The target was ubiquitin-related modifier 1 homolog, from Mesangiospermae.

Target sequence: MLLFLLVSKLCRFSDMKLTVEFGGGLELLCNSVKIHNVNVELQSGAEKLTMKDLLSWIRTNLIKERPEMFMKGDTVRPGVLALVNDCDWELSGQLDTTLEEKDVVVFISTLHGG

Starting antibody Fv, with heavy and light chains each numbered sequentially: VH: EVQLVQSGAEVKKPGSSVKVSCKASGGTFRNYVISWVRQAPGQGLEWMGVILPILGLTDYAQKFQGRVTITADESTSTAYMELSSLRSEDTAVYYCARAQLDRGLSAFDYWGQGTLVTVSS VL: NFMLTQPHSVSESPGKTVTISCTRSSGSIFFNGVQWYQQRPGSAPTTVIYRNDKRPSGVPDRFSGSIDSSSNSASLTISGLKTEDEADYYCQSTSYSQATMVFGGGTKLTVL

Predicted complex (target, then binder):
Amino acid sequence: MLLFLLVSKLCRFSDMKLTVEFGGGLELLCNSVKIHNVNVELQSGAEKLTMKDLLSWIRTNLIKERPEMFMKGDTVRPGVLALVNDCDWELSGQLDTTLEEKDVVVFISTLHGG
Amino acid sequence: EVQLVQSGAEVKKPGSSVKVSCKASGGTFRNYVISWVRQAPGQGLEWMGVILPILGLTDYAQKFQGRVTITADESTSTAYMELSSLRSEDTAVYYCARAQLDRGLSAFDYWGQGTLVTVSS
Amino acid sequence: NFMLTQPHSVSESPGKTVTISCTRSSGSIFFNGVQWYQQRPGSAPTTVIYRNDKRPSGVPDRFSGSIDSSSNSASLTISGLKTEDEADYYCQSTSYSQATMVFGGGTKLTVL
């Protein structure tokens, strides 16, 4: 029991492959790379990966400068649209939206719209 | 290069105990876990338990709890599995296998050659 | 605990592609992870896939692993089959919450 618990808390067991896309100028925060094919590492006995988990991962691994232009607190800045497989995340639970292997997540700043 | 070298085949009587060794040749157990897995004749693989030698931590499969003891000697890079109260259904090939601690408990990179334990009256 | 179910046998011709399935009865196979082991007759197992889709050093890239989360199953795919691929194949997964490791029943691959 104790050895399994220790490993589950300290080690990575699987990766989830996702596509993360930026638009509306957000790509400038990530060296102007719009489309990222990522492996998000899963730890702590995870049974799901949520948008909250992904945003934390993106802040640490993809955002190179000015994270405040993308996030406020633990969520996206007002004016950033978040889509999961072309569906607005508001319809699936925002930060609690669960993600699956090969999902496509898109973040678009609406401040640059026409 | 690492090899896991196990002790030789054994013939045991019911009710006795057996202790199988697994020595890492050319390496150490320092950042690894060692699992013991057995295979009865013509049957599949069955996990018995695991040790993290650097901390002496073990976990055992429920089926073997109370009969199996897994230990390690860090100075000789050797793990041991002792199975007590042997029965004829304990006749099997016993394998050790190691995994890097930070890759999960069962991402085994090397397996021992196996040790046949025969339990017969 | 949980079970891993594999077909008892599969067969295919040299040069072709075969897929061996492994279905987990409870708990997510993806999040708990899957390993695949090859065992040739009379030999110890060797690892061909770990953590769902990763190959150890020395395993040819014609071996690949994948997960289908909707059916809670894993697949080992072997392309360009060779006669030396004839072996028993075991999937294996872990439950960290139940502190256990479980092997599938094994699949005998015959290369005709």
């Amino acid at each position: 029991m104790l050895l399994f618990l220790l490993v589950s808390k300290l080690c990575r067991f699987s990766d989830m492959k996702l596509t993360v896309e930026f638009g509306g100028g957000l790509e400038l925060l990530c060296n102007s790379v719009k489309i990222h094919n990522v492996n998000v590492e899963l730890q702590s006995g995870a049974e799901k990966l949520t948008m909250k988990d992904l945003l934390s991962w993106i802040r640490t691994n993809l955002i190179k400068e000015r994270p405040e232009m993308f996030m406020k607190g633990d969520t996206v800045r007002p004016g950033v649209l978040a889509l999961v497989n072309d569906c607005d995340w508001e319809l699936s639970g925002q930060l609690d939206t669960t993600l699956e292997e090969k999902d496509v997540v898109v973040f678009i700043s609406t401040l640059h719209g026409g | 290069e690492v090899q896991l070298v196990q002790s030789g085949a054994e013939v045991k009587k019911p009710g006795s105990s057996v202790k199988v060794s697994c020595k890492a040749s050319g390496g150490t157990f320092r950042n690894y876990v060692i699992s013991w897995v057995r295979q009865a004749p013509g049957q599949g693989l069955e996990w018995m338990g695991v040790i993290l030698p650097i901390l002496g931590l073990t976990d055992y499969a429920q089926k073997f709890q109370g009969r199996v003891t897994i230990t390690a000697d860090e100075s000789t890079s050797t793990a041991y599995m002792e199975l007590s109260s042997l029965r004829s259904e304990d006749t099997a090939v016993y394998y050790c296998a190691r995994a890097q601690l930070d890759r999960g408990l069962s991402a085994f990179d090397y397996w021992g050659q196996g040790t046949l334990v025969t339990v017969s009256s | 605990n949980f079970m891993l179910t594999q077909p008892h046998s599969v067969s295919e011709s040299p040069g072709k592609t075969v897929t061996i399935s492994c279905t987990r009865s409870s708990g997510s196979i993806f999040f708990n992870g899957v390993q695949w082991y090859q065992q040739r007759p009379g030999s110890a197992p060797t690892t061909v896939i770990y953590r769902n889709d990763k190959r150890p050093s020395g395993v040819p890239d014609r071996f690949s692993g994948s997960i289908d989360s909707s059916s809670n199953s894993a697949s080992l795919t072997i392309s360009g089959l060779k006669t030396e691929d004839e072996a028993d194949y075991y999937c294996q997964s872990t439950s960290y919450s139940q502190a256990t490791m479980v092997f599938g029943g094994g699949t005998k691959l015959t290369v005709l």

Every structure and binding outcome described here was predicted by computation, and none was measured.

Round 1 tried heavy D59Y/light K54P, replacing an acid in CDR-H2 with an aromatic ring and a lysine in CDR-L2 with proline. The starting design, which served as the parent, had no reliable placement on the target, so neither old residue had known contacts. Computed binding went down, and the pair was dropped. The variant could not be placed reliably either, leaving the decline without a structural explanation.

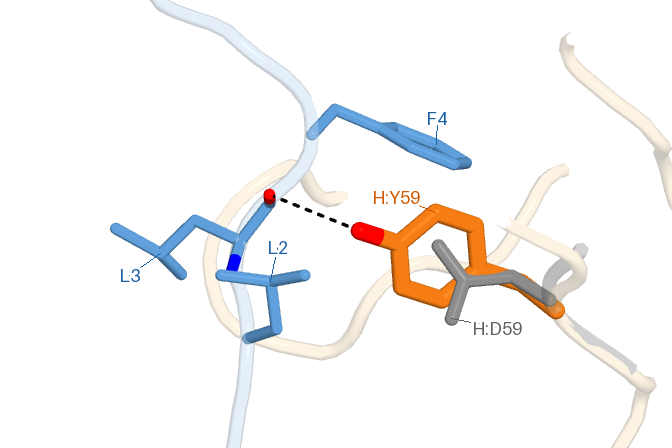
Heavy D59Y near target L2, L3 and F4, with the parent laid onto the variant's pose; old side chains are gray, new ones orange and target residues blue. The close-ups each come from a single predicted structure, whose polar contacts are dashed; some don't hold up in repeat predictions, and the text doesn't count them.

In round 2, heavy S106G/light T94L removed a small hydroxyl side chain from CDR-H3 and exchanged another in CDR-L3 for a larger hydrophobic one. What the serine and threonine touched was unknown. Predicted binding stayed about the same, so the parent was kept. The pose remained uncertain, and two neutral mutations could not be distinguished from two that cancelled.

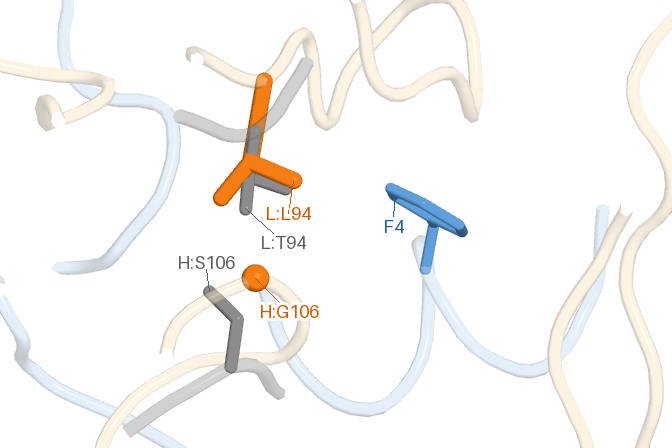
Heavy S106G/light T94L, shown with target F4.

Round 3 tested heavy I51W, putting a bulky indole in place of a CDR-H2 isoleucine with no established partner. The mutation was computed to be roughly neutral and was not retained. No trustworthy interface emerged, suggesting that extra hydrophobic surface here was not enough to anchor the antibody.

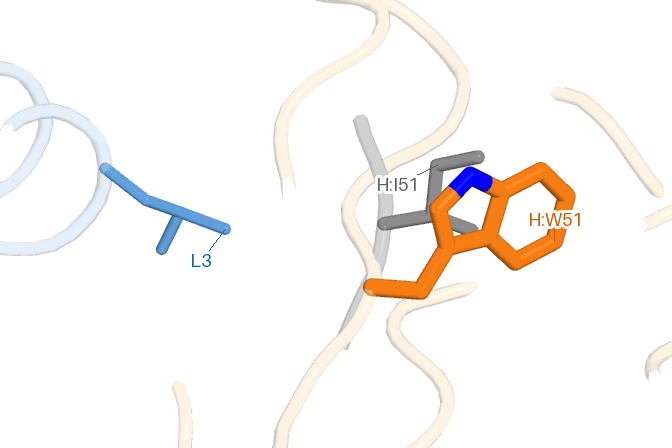
Heavy I51W, shown with target L3.

Round 4 made heavy D59N, which removed the charge but kept nearly the shape of an aspartate whose contacts were still undefined. This was expected to reduce affinity, and the parent stood. The variant gave no dependable contacts. Both designs lacking this aspartate had now fared worse, which hinted that its carboxylate was useful, though such uncertain poses made the evidence weak.

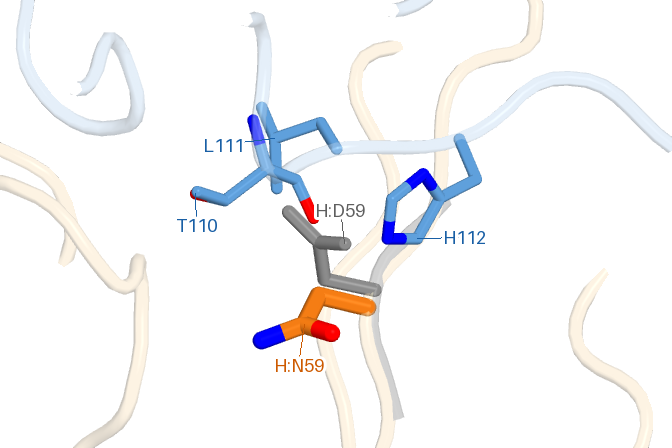
Heavy D59N near target T110, L111 and H112, with the parent laid onto the variant's pose.

Light D53Y, in round 5, traded a CDR-L2 acid of unknown contacts for tyrosine. Computed binding hardly moved, and the aspartate stayed. With the antibody's position still unresolved, there was no sign that the target preferred either side chain.

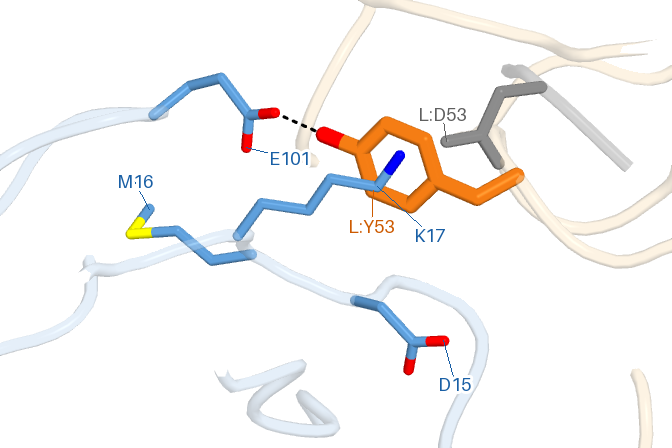
Light D53Y, shown with target D15, M16, K17 and E101.

Round 6 introduced aromatic rings into CDR-H2 and CDR-L3 through heavy V50W/light T100F. Neither of the small, branched originals could be assigned a target partner. The pair was computed to be unfavorable and was discarded. The rings may have crowded the region where the heavy and light loops meet, but no credible pose was available to check this.

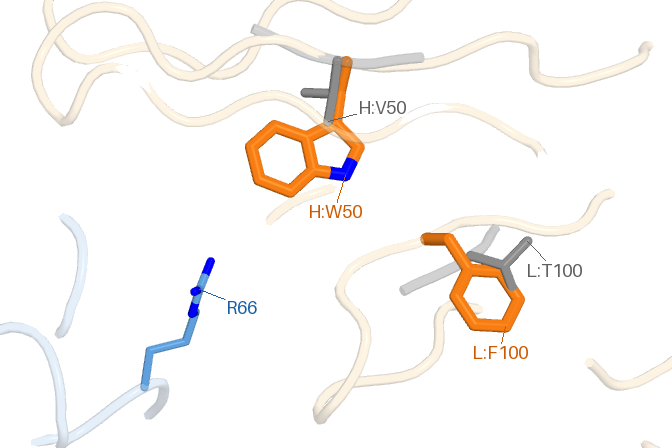
Heavy V50W/light T100F near target R66, with the parent superimposed on the variant's pose.

In round 7, heavy V50K/light S95V put a positive charge at the same heavy position and made a CDR-L3 serine hydrophobic. The old residues' contacts were again unknown. Computed binding went down, leaving the parent in place. The complex stayed poorly defined. Heavy position 50 may have preferred a compact side chain, although both of its replacements had come with a second mutation.

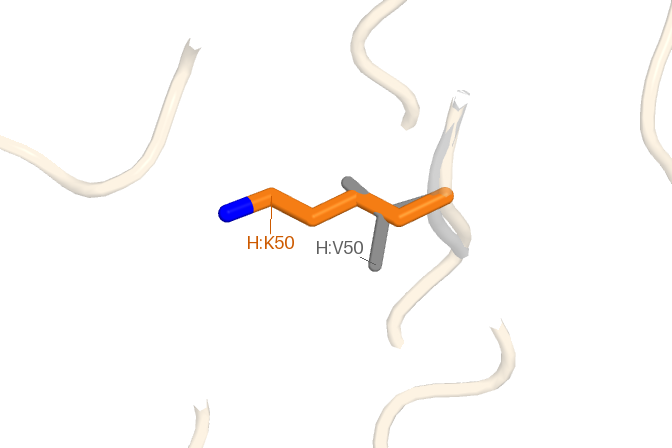
Heavy V50K, with the parent laid onto the variant's pose and no target residue near enough to draw.

Round 8 made light N52D, giving a negative charge to a CDR-L2 asparagine with no established partner while barely altering its shape. Computed binding went up sharply, and this variant became the parent. The antibody now took a well-defined pose, in which light D52 formed a salt bridge with target K17. An amide can hydrogen-bond to lysine, but a carboxylate also complements its charge, and that attraction probably helped settle the antibody on one site. Because the mutation came alone, the gain could be assigned to it.

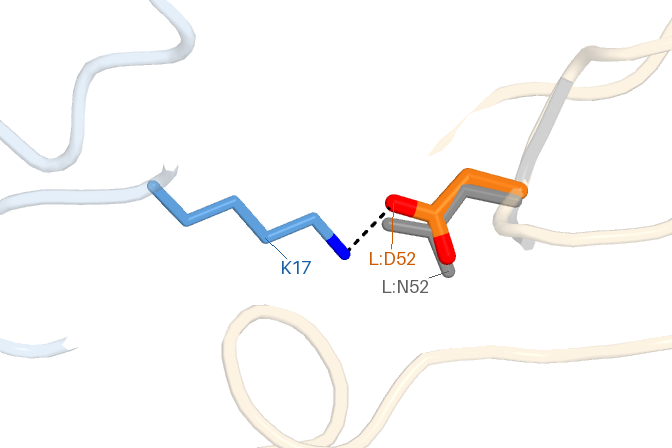
Light N52D beside target K17, with the earlier binder laid onto the variant's pose.

Round 9 altered CDR-H3 with heavy L101I/L105I. Both leucines lay against the hydrophobic helix near the target's N-terminus, heavy L101 against target V7 and L10, and heavy L105 against target F4 and V7. The pair was expected to enhance affinity and was carried forward. Heavy I101 kept the same partners, while heavy I105 kept its own and also reached target L3. Isoleucine is the same size as leucine but branches closer to the backbone, so it may have adjusted how the loop fitted the helix. Neither mutation, nor the added contact, could be credited separately.

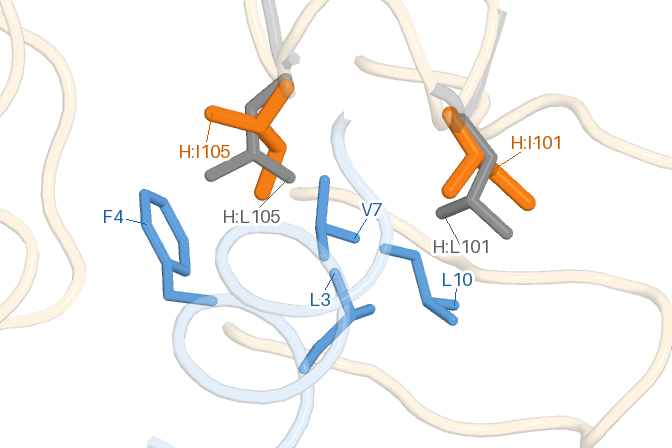
Heavy L101I/L105I, shown with target L3, F4, V7 and L10.

Round 10 tried light F30M/K54Y. In the parent, light F30 in CDR-L1 rested against target K17, N37 and V38 and made a backbone hydrogen bond to that lysine, while light K54 formed a salt bridge with target D15. Computed binding fell steeply, and both mutations were rejected. The variant no longer had a dependable pose. Tyrosine could not supply the lysine's charge, and flexible methionine probably covered the target's strands less well than a flat ring. Either loss, or both, could have been responsible.

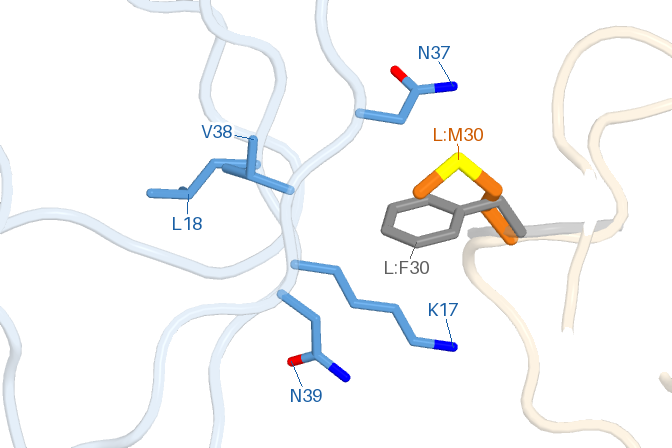
Light F30M near target K17, L18, N37, V38 and N39, with the variant laid onto the parent's pose.

In round 11, heavy I105P put proline in place of the isoleucine that touched target L3, F4 and V7. Expected affinity was essentially unchanged, and the parent kept its isoleucine. The proline still met target F4 and V7 but not L3, and light T94 gained a contact with target F4. Leucine, isoleucine and proline had all covered target F4 and V7, which suggested that this was the position's main role. The reach to target L3 was apparently dispensable or easily offset.

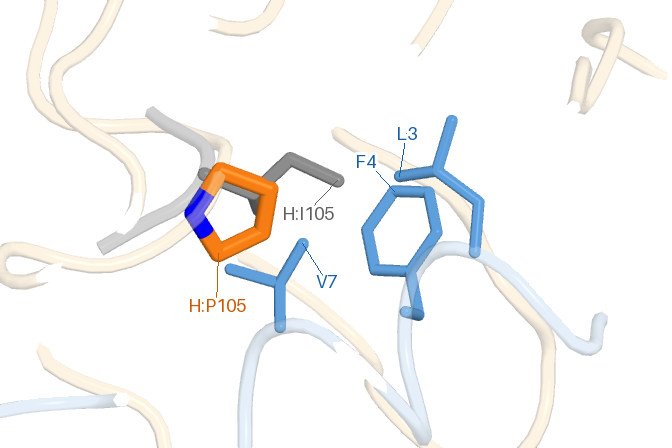
Heavy I105P, shown with target L3, F4 and V7.

Round 12 combined heavy D102P/light N32D. Heavy D102 in CDR-H3 lay against target R12, their backbones joined by a hydrogen bond, whereas light N32 in CDR-L1 had no consistent target contact. The combination was computed to be favorable and became the parent. Heavy P102 preserved both interactions with target R12, presumably bonding through its carbonyl, since proline has no backbone NH. Light D32 formed a salt bridge with target K102.

Packing along the helix also shifted. Heavy V50 and light T94 picked up target F4, and light Y96 picked up target V7, while heavy I101 lost target V7 and heavy I105 lost target L3. The benefit might have come from the new charge pair, from removing an acid beside the hydrophobic helix, or from this repacking.

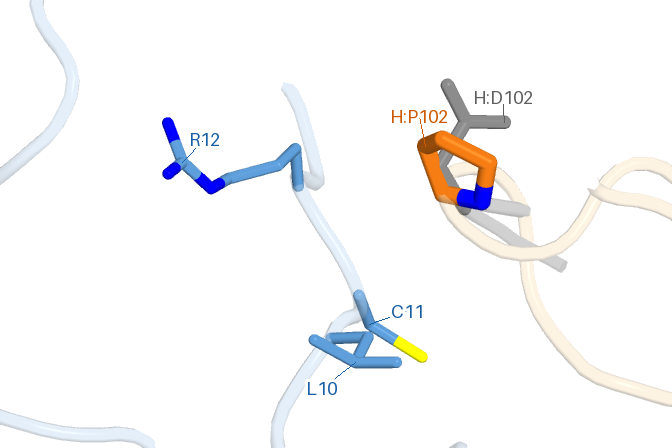
Heavy D102P, shown with target L10, C11 and R12.

Round 13 changed CDR-L3 with light Y96L/T100V. The tyrosine spanned target F4, V7 and S8, and the threonine only grazed target F4. Computed binding held about level, so neither mutation was adopted. Light L96 kept target F4 and S8 but lost V7, and light V100 remained peripheral. Elsewhere, light S69 gained a contact with target N37, heavy D59 lost target M1, and the bridge between light D32 and target K102 disappeared. That bridge therefore seemed not to be essential, a reason for caution in crediting it with the previous round's gain.

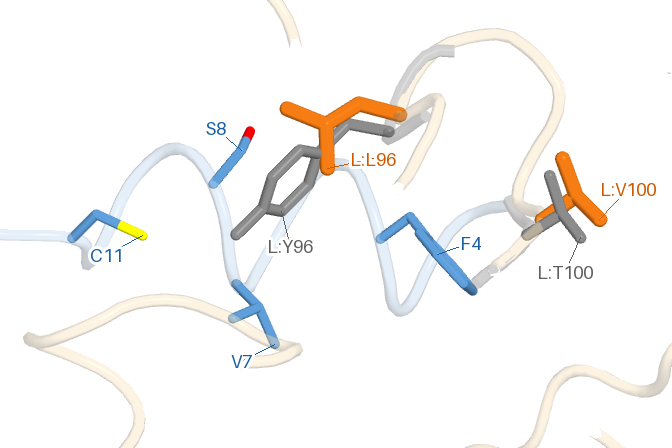
Light Y96L/T100V, shown with target F4, V7, S8 and C11.

In round 14, heavy D59I/light T94R replaced an aspartate that lay against target M1 and F4 and a threonine that also met target F4. The pair was expected to reduce affinity greatly and was dropped. Heavy I59 merely brushed target L3, and light R94 found no stable partner. The losses spread, with heavy W47 losing target F4, and heavy V50 and L52 losing target L3. A long, charged arginine probably fitted poorly in the hydrophobic surroundings of target F4. However, every variant lacking heavy D59 had fared worse, so the arginine could not take the blame alone.

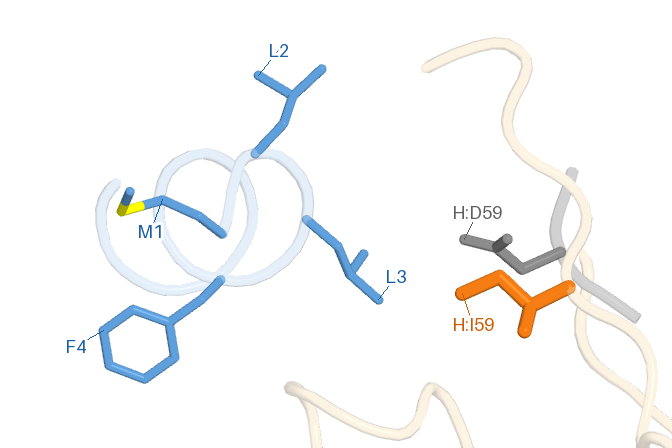
Heavy D59I, shown with target M1, L2, L3 and F4.

Round 15 tested heavy I51W/P102I. Heavy I51 made only glancing contact with target L3, while heavy P102 lay against target R12 and shared a backbone hydrogen bond with it. The result was computed to be about neutral, and the parent was retained. Heavy W51 was as marginal as the isoleucine, and heavy I102 kept both interactions with target R12. Heavy L52 gained target V7, and heavy D59 lost target M1. The backbone bond had now survived with aspartate, proline and isoleucine, suggesting that it depended little on the side chain and did not need proline's rigidity.

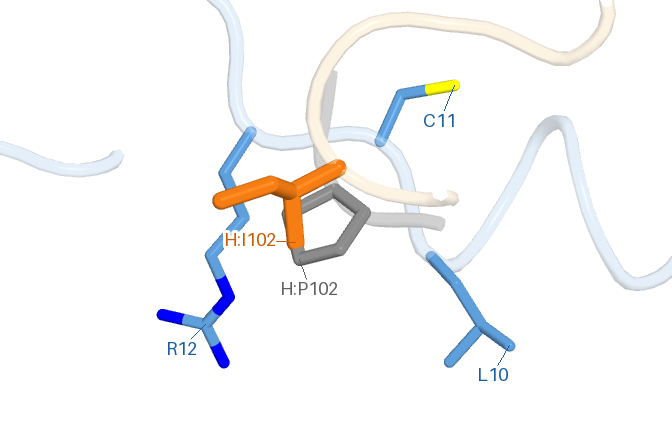
Heavy P102I, shown with target L10, C11 and R12.

The best design overall was the one made in round 12. It carried heavy L101I/D102P/L105I and light N32D/N52D, and its computed binding was far above that of the starting antibody, with a confidently predicted interface.

Final sequence: VH: EVQLVQSGAEVKKPGSSVKVSCKASGGTFRNYVISWVRQAPGQGLEWMGVILPILGLTDYAQKFQGRVTITADESTSTAYMELSSLRSEDTAVYYCARAQIPRGISAFDYWGQGTLVTVSS VL: NFMLTQPHSVSESPGKTVTISCTRSSGSIFFDGVQWYQQRPGSAPTTVIYRDDKRPSGVPDRFSGSIDSSSNSASLTISGLKTEDEADYYCQSTSYSQATMVFGGGTKLTVL

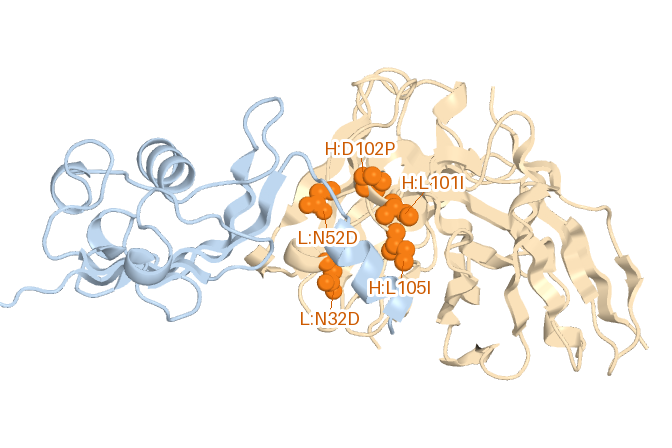
The whole final complex, with the target pale blue, the binder pale orange and the side chains that differ from the start as orange spheres.

Taken together, the predictions favored a binder that met the target's charged residues with complementary charges and its N-terminal helix with mostly hydrophobic side chains. The clearest preference was for an acid at light 52, facing target K17. Around it, light R51 paired with target D15 and E101, light K54 with target D15, and light D32, less critically, with target K102. The rings of light F30 and F31 covered the strands around target K17 and N37. The charge match was imperfect, since light D53 sat near target D15 and light R51 near target K17, but neither position was varied once the pose was defined.

On the helix, the predictions favored keeping target F4 enclosed by heavy W47, V50, D59 and I105 and light T94, Y96, A99 and M101, with heavy V50, L52 and L57 covering target L3. Moderately sized nonpolar side chains suited heavy 101, 102 and 105, with the backbone at heavy 102 bonded to target R12. Extra bulk at heavy 51 brought no evident benefit. The changes to avoid, on these predictions, were replacing heavy D59, putting large or charged residues at heavy 50 or arginine at light 94, and giving up the ring of light F30 along with the charge of light K54. Most of those warnings came from paired mutations, and the one for heavy 50 only from uncertain poses, so they were less secure than the preference for aspartate at light 52.